Worked Example: Refining a Nanobody Against a DUF4936 Domain

The target was a DUF4936 domain-containing protein from Pseudomonadota; the sequence shown may be one domain of it.

Target sequence: MPCSYYIYYRVAPDKVEDCGPKIRELLAAVEKKTGITGRLLRKRGEPLLWMEVYEHVRDEAQFEWEVADIADQLKVKECLEADTTRHVECFETNA

The binder was a nanobody, a single antibody domain that usually reaches its target through three loops, CDR1 to CDR3. Its residues are numbered sequentially along the chain shown, not by an antibody scheme.

Starting binder sequence: QVQLQESGGGLVQAGGSLRLSCAASGTIFRIDGLGWYRQAPGKERELVAGIISRGSTYYADSVKGRFTISRDNAKNTVYLQMNSLKPEDTAVYYCAVPLPTGRYSTDWSIYWGQGTQVTVSS

Predicted complex (target, then binder):
């Protein structure tokens, strides 16, 4: 059963302008490698809390490894709040 | 800290076989997921084969049917069996393991090995 991935994290306040382009580059690279189009969201009322959404992922092994590799290559962790990381949740359709 | 020790690379003639090993040690002895990447000169690093914690596997189209990823949890070791090797398989092969904090809830940071050279002569 396909899984939808919700990846969320907090951006360091002084890195917001640097982080936006990095994440958009990540979304583009993930789409190129996996065919999965992602969306970037920001929590209303908590503008430093961001979420990437990737829906209906069939090849979970490819997706998880490629997303991790691309995020590492782009140094995404450098724009996150100190001592924090990207959190990942995987949800399948409730049917 | 996780430490990765790769072995099994070398020079082989086209059509031959090699078996790469990646032994993990350190803070976590249980490998829940592991991947093999490769990088040829002048090319981007590519995922060759991967296992995630739920046991699903991925193989790049260029290696399907020729390469097999497997793991031995008792030894904290993952293997890449490489058969019917072609010159285009020539690359540095990297073992990769996610950090120990979790798979779906906390962290996808990747710890990389040093790499092992595989050279396939025609």

The site on the target combined a helical face, running from Glu60 to Asp72, with neighboring strand residues Tyr5, Ile7 and Val88. Target Trp65 lay near its center. In the starting model, binder residues Tyr37, Leu47, Ala96, Pro98 and Ile110 all packed against that tryptophan, and the backbone of binder Ile51 hydrogen-bonded to it. Around this greasy center the target was strongly acidic: binder Arg54 formed a salt bridge with target Glu60, and binder Arg45 formed others with Asp69 and Asp72. On the far side, binder Trp108 in CDR3 rested among target Tyr5, Ile7, Glu64, Val67, Ala68 and Val88.

The structures and binding outcomes here are all computed estimates, and only experiments could confirm them. Each candidate below carried one or two swaps and was compared with the baseline, the best design up to that point.

1. The first candidate carried I52T, in CDR2. Variant I52T, scored against the target, showed a predicted loss in affinity, and the baseline stayed as it was. Ile52 had packed against target Glu60, Ala61 and Glu64, whereas Thr52 could not be placed with confidence. A likely reason is that threonine, being more polar, gave up some of the greasy contact that isoleucine made beside Ala61.

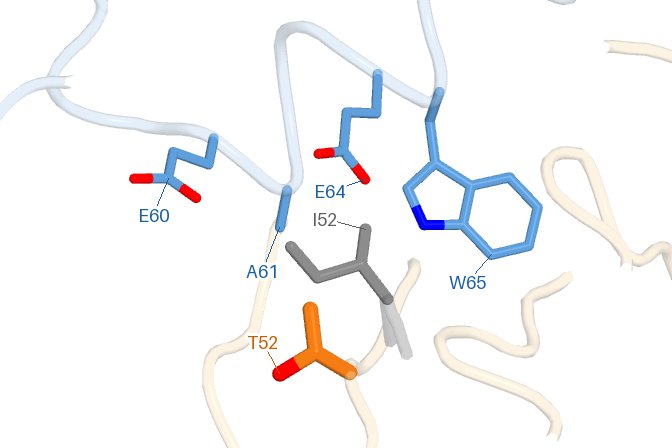
Close-up of I52T, with the old side chain in gray, the new one in orange and target residues Glu60, Ala61, Glu64 and Trp65 in blue. These views use one predicted model apiece and draw its polar contacts as dashes; the discussion ignores those that don't recur across predictions.

2. The second candidate paired Y58R in CDR2 with S105A in CDR3. The bottom line on Y58R with S105A was much poorer predicted binding, so neither swap was kept. Tyr58 had packed on target Ala61 and Gln62, while Ser105 had only grazed target His87, Val88 and Glu89. Neither new side chain had a dependable position in the model. The long, charged arginine may have suited the spot beside Ala61 badly, but the pair was tested together and the loss cannot be assigned to either swap.

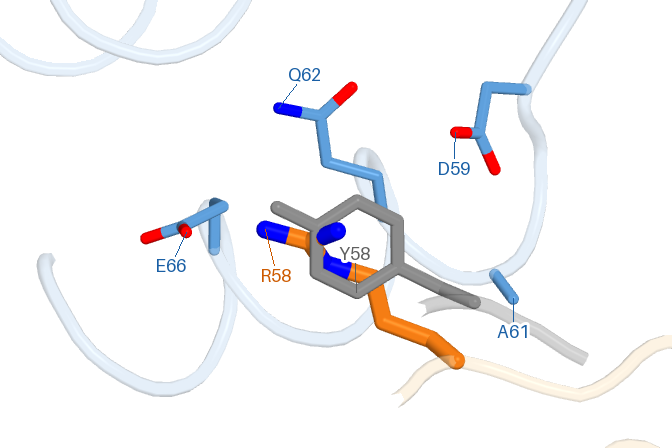
Close-up of Y58R, with target residues Asp59, Ala61, Gln62 and Glu66.

3. The third candidate combined R54A and Y58G, both in CDR2. The summary for R54A with Y58G was a predicted setback, and the baseline was retained. Arg54 had formed a salt bridge with target Glu60, and Tyr58 had packed on target Ala61 and Gln62. Both replacements were modelled too uncertainly to assign contacts. Alanine has no charge with which to answer Glu60, which may have contributed, though the share owed to each swap remained unknown.

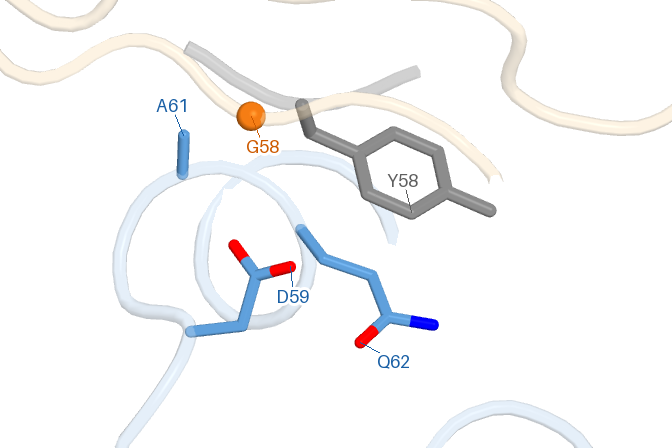
Close-up of Y58G, with target residues Asp59, Ala61 and Gln62.

4. The fourth candidate carried L34M, in CDR1. On the matter of L34M, predicted binding improved, and Met34 was carried forward into a new baseline. The residue itself touched target Trp65 only lightly, both before and after. The differences lay elsewhere: binder Tyr37 exchanged its hydrogen bond to the Trp65 backbone for one to target Asp69, binder Tyr58 gained a hydrogen bond and packing with target Glu66, and binder Leu47 lost its packing on Glu66. Methionine's more flexible side chain may have let its neighbors resettle, but the contacts do not settle the matter.

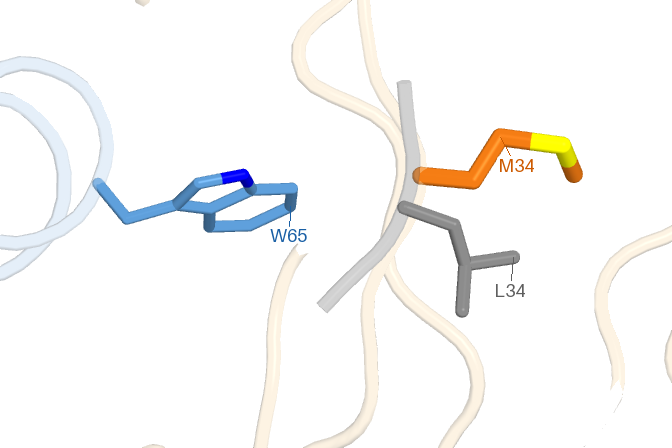
Close-up of L34M, with target residue Trp65.

5. The fifth candidate carried I52Y, returning to the CDR2 position seen in candidate 1. With the running best as the baseline, I52Y was predicted to lower affinity for the target by a wide margin, and Ile52 stayed. The isoleucine had packed on target Glu60, Ala61 and Glu64; the tyrosine had no reliable placement there. Tyrosine is much larger, so it was probably too bulky for the space that isoleucine filled.

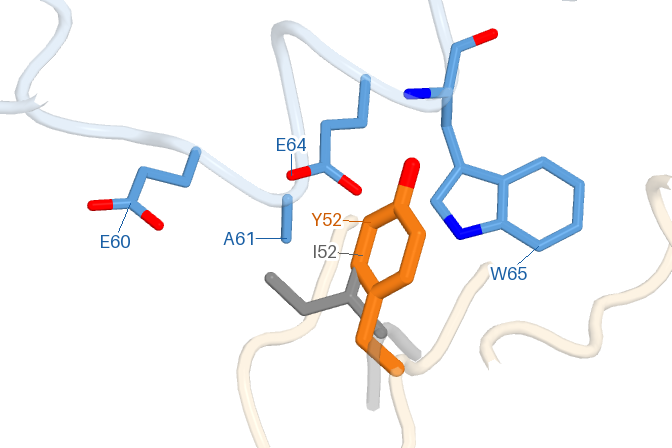
Close-up of I52Y, with the variant laid onto the earlier design's pose and target residues Glu60, Ala61, Glu64 and Trp65.

6. The sixth candidate joined G33A in CDR1 to S56G in CDR2. Variant G33A with S56G, scored against the target, showed essentially no predicted change in affinity, and neither swap was adopted. Gly33 had lightly touched target Trp65, and Ala33 packed on it. Position 56 only brushed target Ala61 before and after. Meanwhile the hydrogen bond from the Ile51 backbone to Trp65 disappeared, as did the packing of Ile52 on target Glu64. The added methyl contact may simply have been offset by these losses.

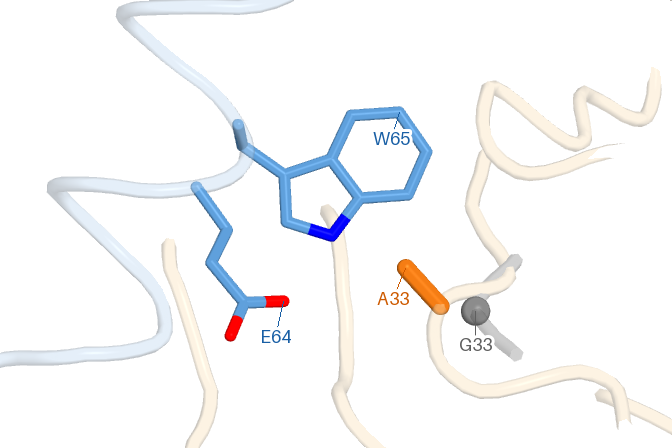
Close-up of G33A, with target residues Glu64 and Trp65.

7. The seventh candidate carried P98L, in CDR3. The bottom line on P98L was greatly improved predicted binding, and Leu98 joined Met34 in the baseline. Both the proline and the leucine packed on target Trp65. Around them, binder Arg54 gained a hydrogen bond to target Tyr5, binder Thr101 packed on target Thr85, and the side chain of binder Thr106 hydrogen-bonded to the Val88 backbone. The Tyr37 bond to Asp69 and the Tyr58 contacts with Glu66 were lost. Leucine's larger, more flexible greasy side chain probably suited the tryptophan better than proline did.

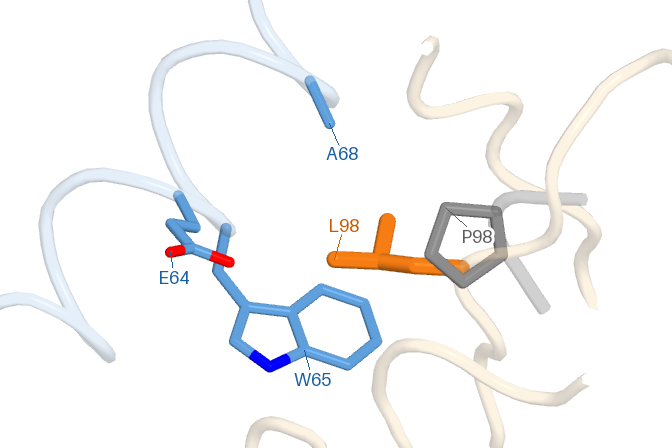
Close-up of P98L, with target residues Glu64, Trp65 and Ala68.

8. The eighth candidate paired G50I with I52V, both in CDR2. The summary for G50I with I52V was a severe predicted setback, and both original residues remained. Ile50 now packed on target Trp65, which Gly50 had barely met, but Val52 only grazed target Ala61 where Ile52 had packed on Glu60, Ala61 and Glu64. New salt bridges from binder Glu44 to target Lys33 and from binder Arg45 to target Asp72 did not make up for the change. Arg54 lost its contacts with Glu60 and Tyr5, and Ile51 its backbone bond to Trp65. Added bulk at position 50 may have pushed CDR2 out of place, though the two swaps were not separated.

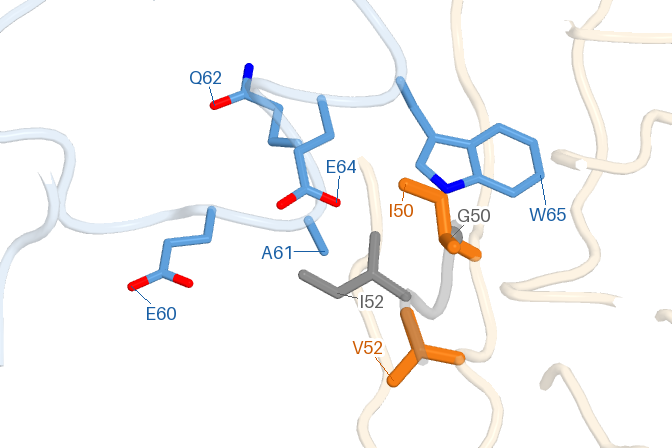
Close-up of G50I and I52V, with target residues Glu60, Ala61, Gln62, Glu64 and Trp65.

9. The ninth candidate carried Y58N, in CDR2. On the matter of Y58N, predicted binding was virtually unaffected, and Tyr58 was kept. The tyrosine had packed on target Ala61 and Gln62. The asparagine did the same, and added packing and a hydrogen bond with target Asp59. Asparagine's polar amide suits an acidic neighbor, but the extra bond seems to have done no more than make up for the lost ring.

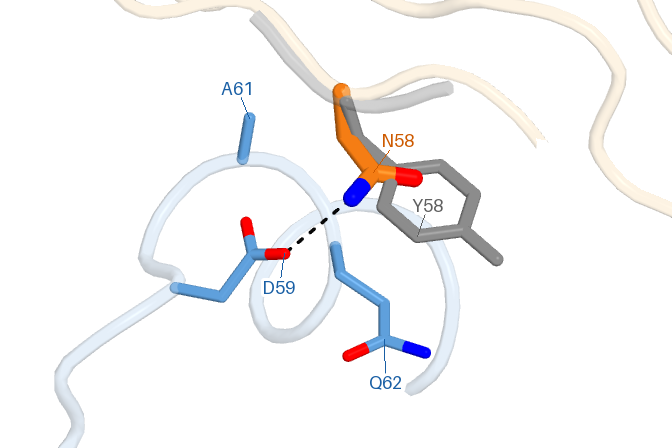
Close-up of Y58N, with target residues Asp59, Ala61 and Gln62.

10. The tenth candidate carried S109A, in CDR3. With the running best as the baseline, S109A was predicted to keep affinity for the target at about the same level, and Ser109 stayed. The serine had hydrogen-bonded to target Lys77; alanine, which has no polar group on its side chain, made no steady contact with the target. That bond therefore appeared to contribute little to the predicted affinity.

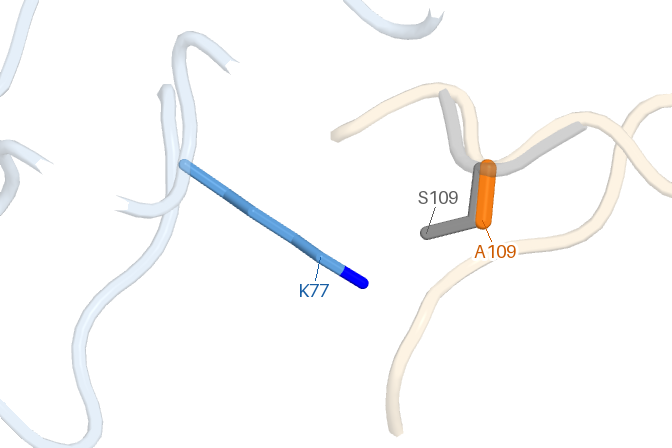
Close-up of S109A, with target residue Lys77.

11. The eleventh candidate carried T106D, in CDR3. Variant T106D, scored against the target, showed little or no predicted change in affinity, and it was not carried forward. Thr106 had used its side chain to hydrogen-bond to the backbone of target Val88. Asp106 kept that bond and packed on target His87 and Val88, while neighboring Asp107 lost its packing on target Thr85. Both side chains can hydrogen-bond, which probably explains why they were interchangeable.

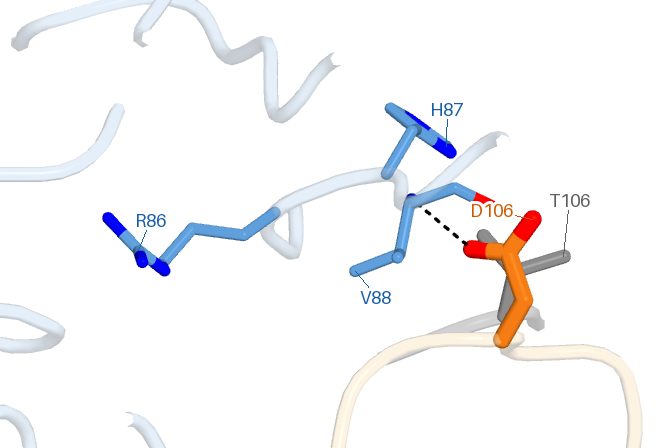
Close-up of T106D, with target residues Arg86, His87 and Val88.

12. The twelfth candidate carried G33N, in CDR1. The bottom line on G33N was poorer predicted binding, so Gly33 was retained. Glycine and asparagine alike made only slight contact with target Trp65. Elsewhere, binder Ile110 gained packing on target Ala68 and Asp107 lost its packing on Thr85. A plausible reason is that asparagine placed a bulkier, polar group beside the greasy tryptophan without gaining a firm contact in return.

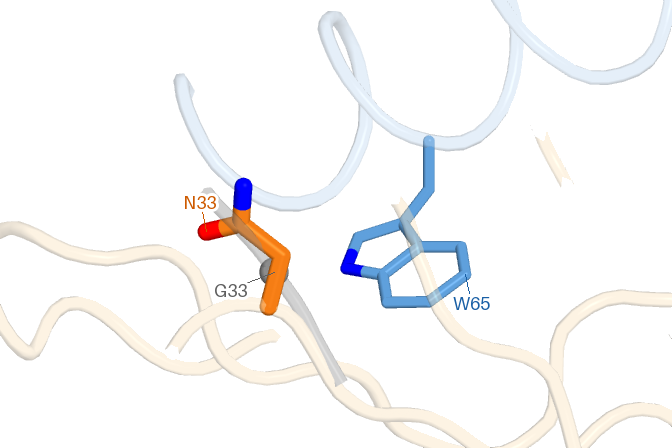
Close-up of G33N, with target residue Trp65.

13. The thirteenth candidate carried Y58V, in CDR2. The summary for Y58V was a neutral predicted change, and the baseline was left alone. Valine packed on target Ala61 and Gln62 just as tyrosine had. Nearby, Leu98 gained packing on target Ala68, while Ile110 lost its packing on target Asp69. Valine is smaller but still greasy, which seems to have been enough beside Ala61.

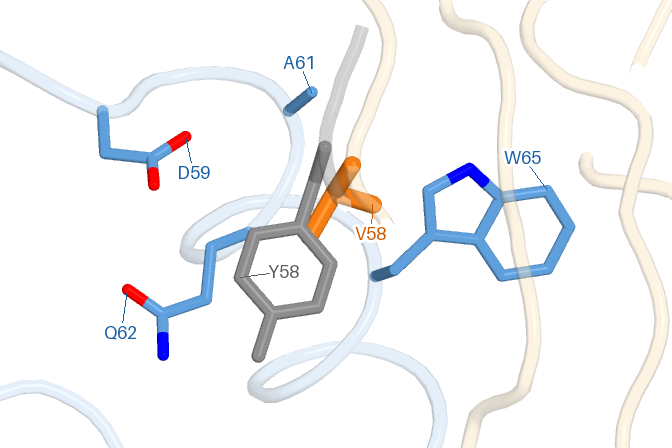
Close-up of Y58V, with target residues Asp59, Ala61, Gln62 and Trp65.

14. The fourteenth candidate combined S105G and S109N, both in CDR3. On the matter of S105G with S109N, predicted binding improved, and both swaps entered the baseline alongside Met34 and Leu98. Ser105 had only skimmed target Thr85, and Gly105 made no lasting contact. Asn109 preserved the hydrogen bond to target Lys77 that Ser109 had made. Binder Trp108 also gained packing on target Ile7, a greasy contact that may have helped. The swaps were never tried apart, so the gain belongs to the pair.

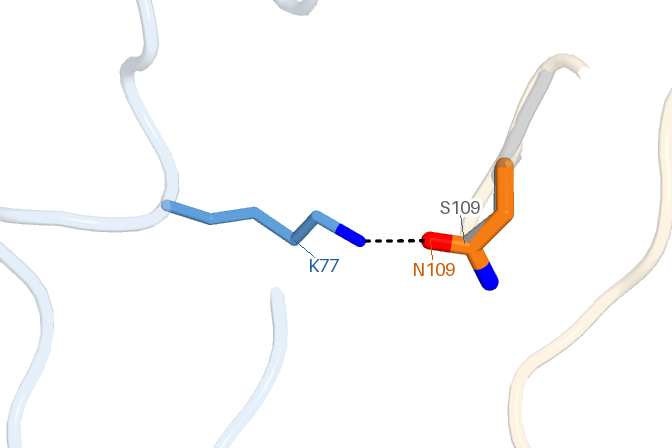
Close-up of S109N, with target residue Lys77.

15. The fifteenth candidate carried T57S, in CDR2. With the running best as the baseline, T57S was predicted to hold affinity for the target roughly level, and Thr57 stayed. The threonine had lightly touched target Asp59 and Ala61; the serine touched only Ala61. Serine is threonine without a methyl group, and trimming so slight a contact probably mattered little.

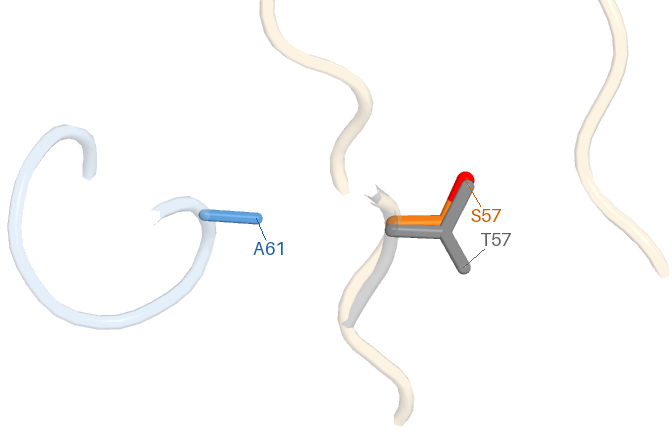
Close-up of T57S, with target residue Ala61.

16. The sixteenth candidate carried T106W, in CDR3. Variant T106W, scored against the target, showed a predicted loss in affinity, and Thr106 was kept. The threonine had packed on target Val88 and hydrogen-bonded through its side chain to the Val88 backbone. With tryptophan, only a bond between the two backbones remained, and binder Trp108 lost its packing on target Ile7. Tryptophan's size probably made it a poor fit where the smaller threonine and aspartate had been accommodated.

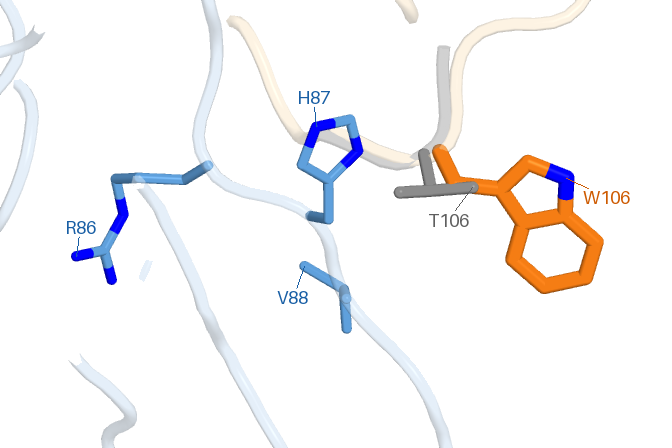
Close-up of T106W, with target residues Arg86, His87 and Val88.

17. The seventeenth candidate carried G35E, in CDR1. The bottom line on G35E was far poorer predicted binding, and Gly35 remained. The glycine had lightly touched target Trp65, while the glutamate could not be positioned with any confidence. A large, charged side chain was probably unwelcome in a spot where glycine had sat close to an aromatic ring.

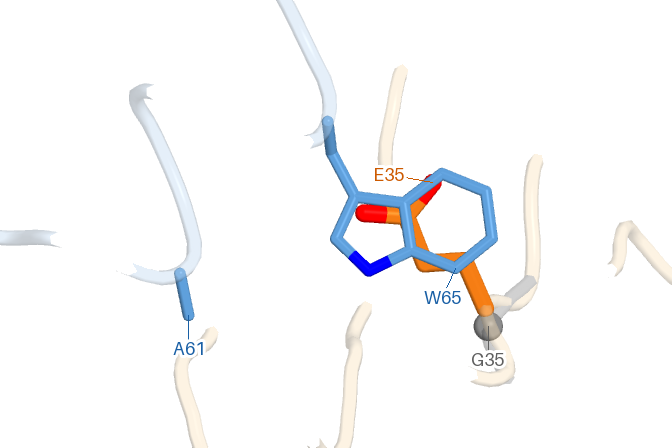
Close-up of G35E, with the variant laid onto the earlier design's pose and target residues Ala61 and Trp65.

The best design was therefore the one set by candidate 14, carrying L34M, P98L, S105G and S109N. It was predicted to bind far better than the starting nanobody, through a confidently modelled interface.

Final binder sequence: QVQLQESGGGLVQAGGSLRLSCAASGTIFRIDGMGWYRQAPGKERELVAGIISRGSTYYADSVKGRFTISRDNAKNTVYLQMNSLKPEDTAVYYCAVLLPTGRYGTDWNIYWGQGTQVTVSS

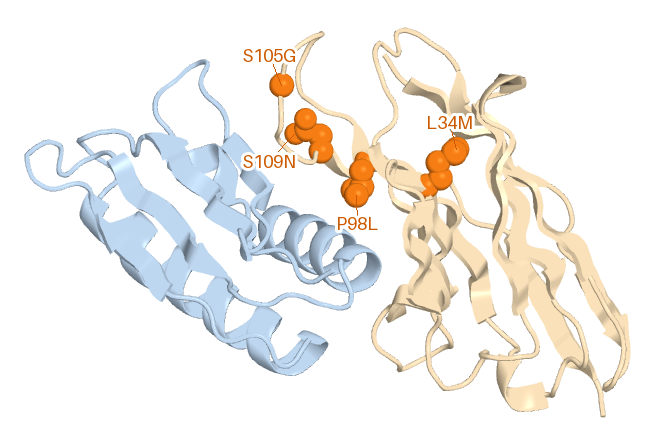
The whole final complex, with the target in pale blue, the binder in pale orange and the side chains that differ from the start as orange spheres.

What this target wants from a binder, as far as the predictions show, is a greasy surface around target Trp65. Leucine was favored over proline at position 98, where the largest single-swap gain arose. Methionine was favored over leucine at position 34, for reasons the contacts leave open. Glycine was favored at position 33 over asparagine and at position 35 over glutamate, so bulky polar or charged groups are best avoided there.

In CDR2, position 52 favored isoleucine. Threonine and the much larger tyrosine both did worse; valine failed too, but only in company with G50I. Position 54 faces acidic Glu60 and Glu64, which suits arginine, although its loss was tested only together with Y58G. Position 58 was more forgiving: tyrosine, asparagine and valine were predicted to be about equal, while arginine and glycine appeared only in losing pairs.

In CDR3, position 106 favored a modest side chain that can hydrogen-bond to the Val88 backbone, such as threonine or aspartate, over bulky tryptophan. At position 109, the bond to Lys77 seemed dispensable, since alanine matched serine; asparagine belonged to an improved pair, so its own worth is unproven. Trp108 fills the greasy pocket formed by target Tyr5, Ile7, Val67, Ala68 and Val88, and Arg45 meets Asp69. Neither was varied, so keeping them is a sensible default rather than a tested lesson.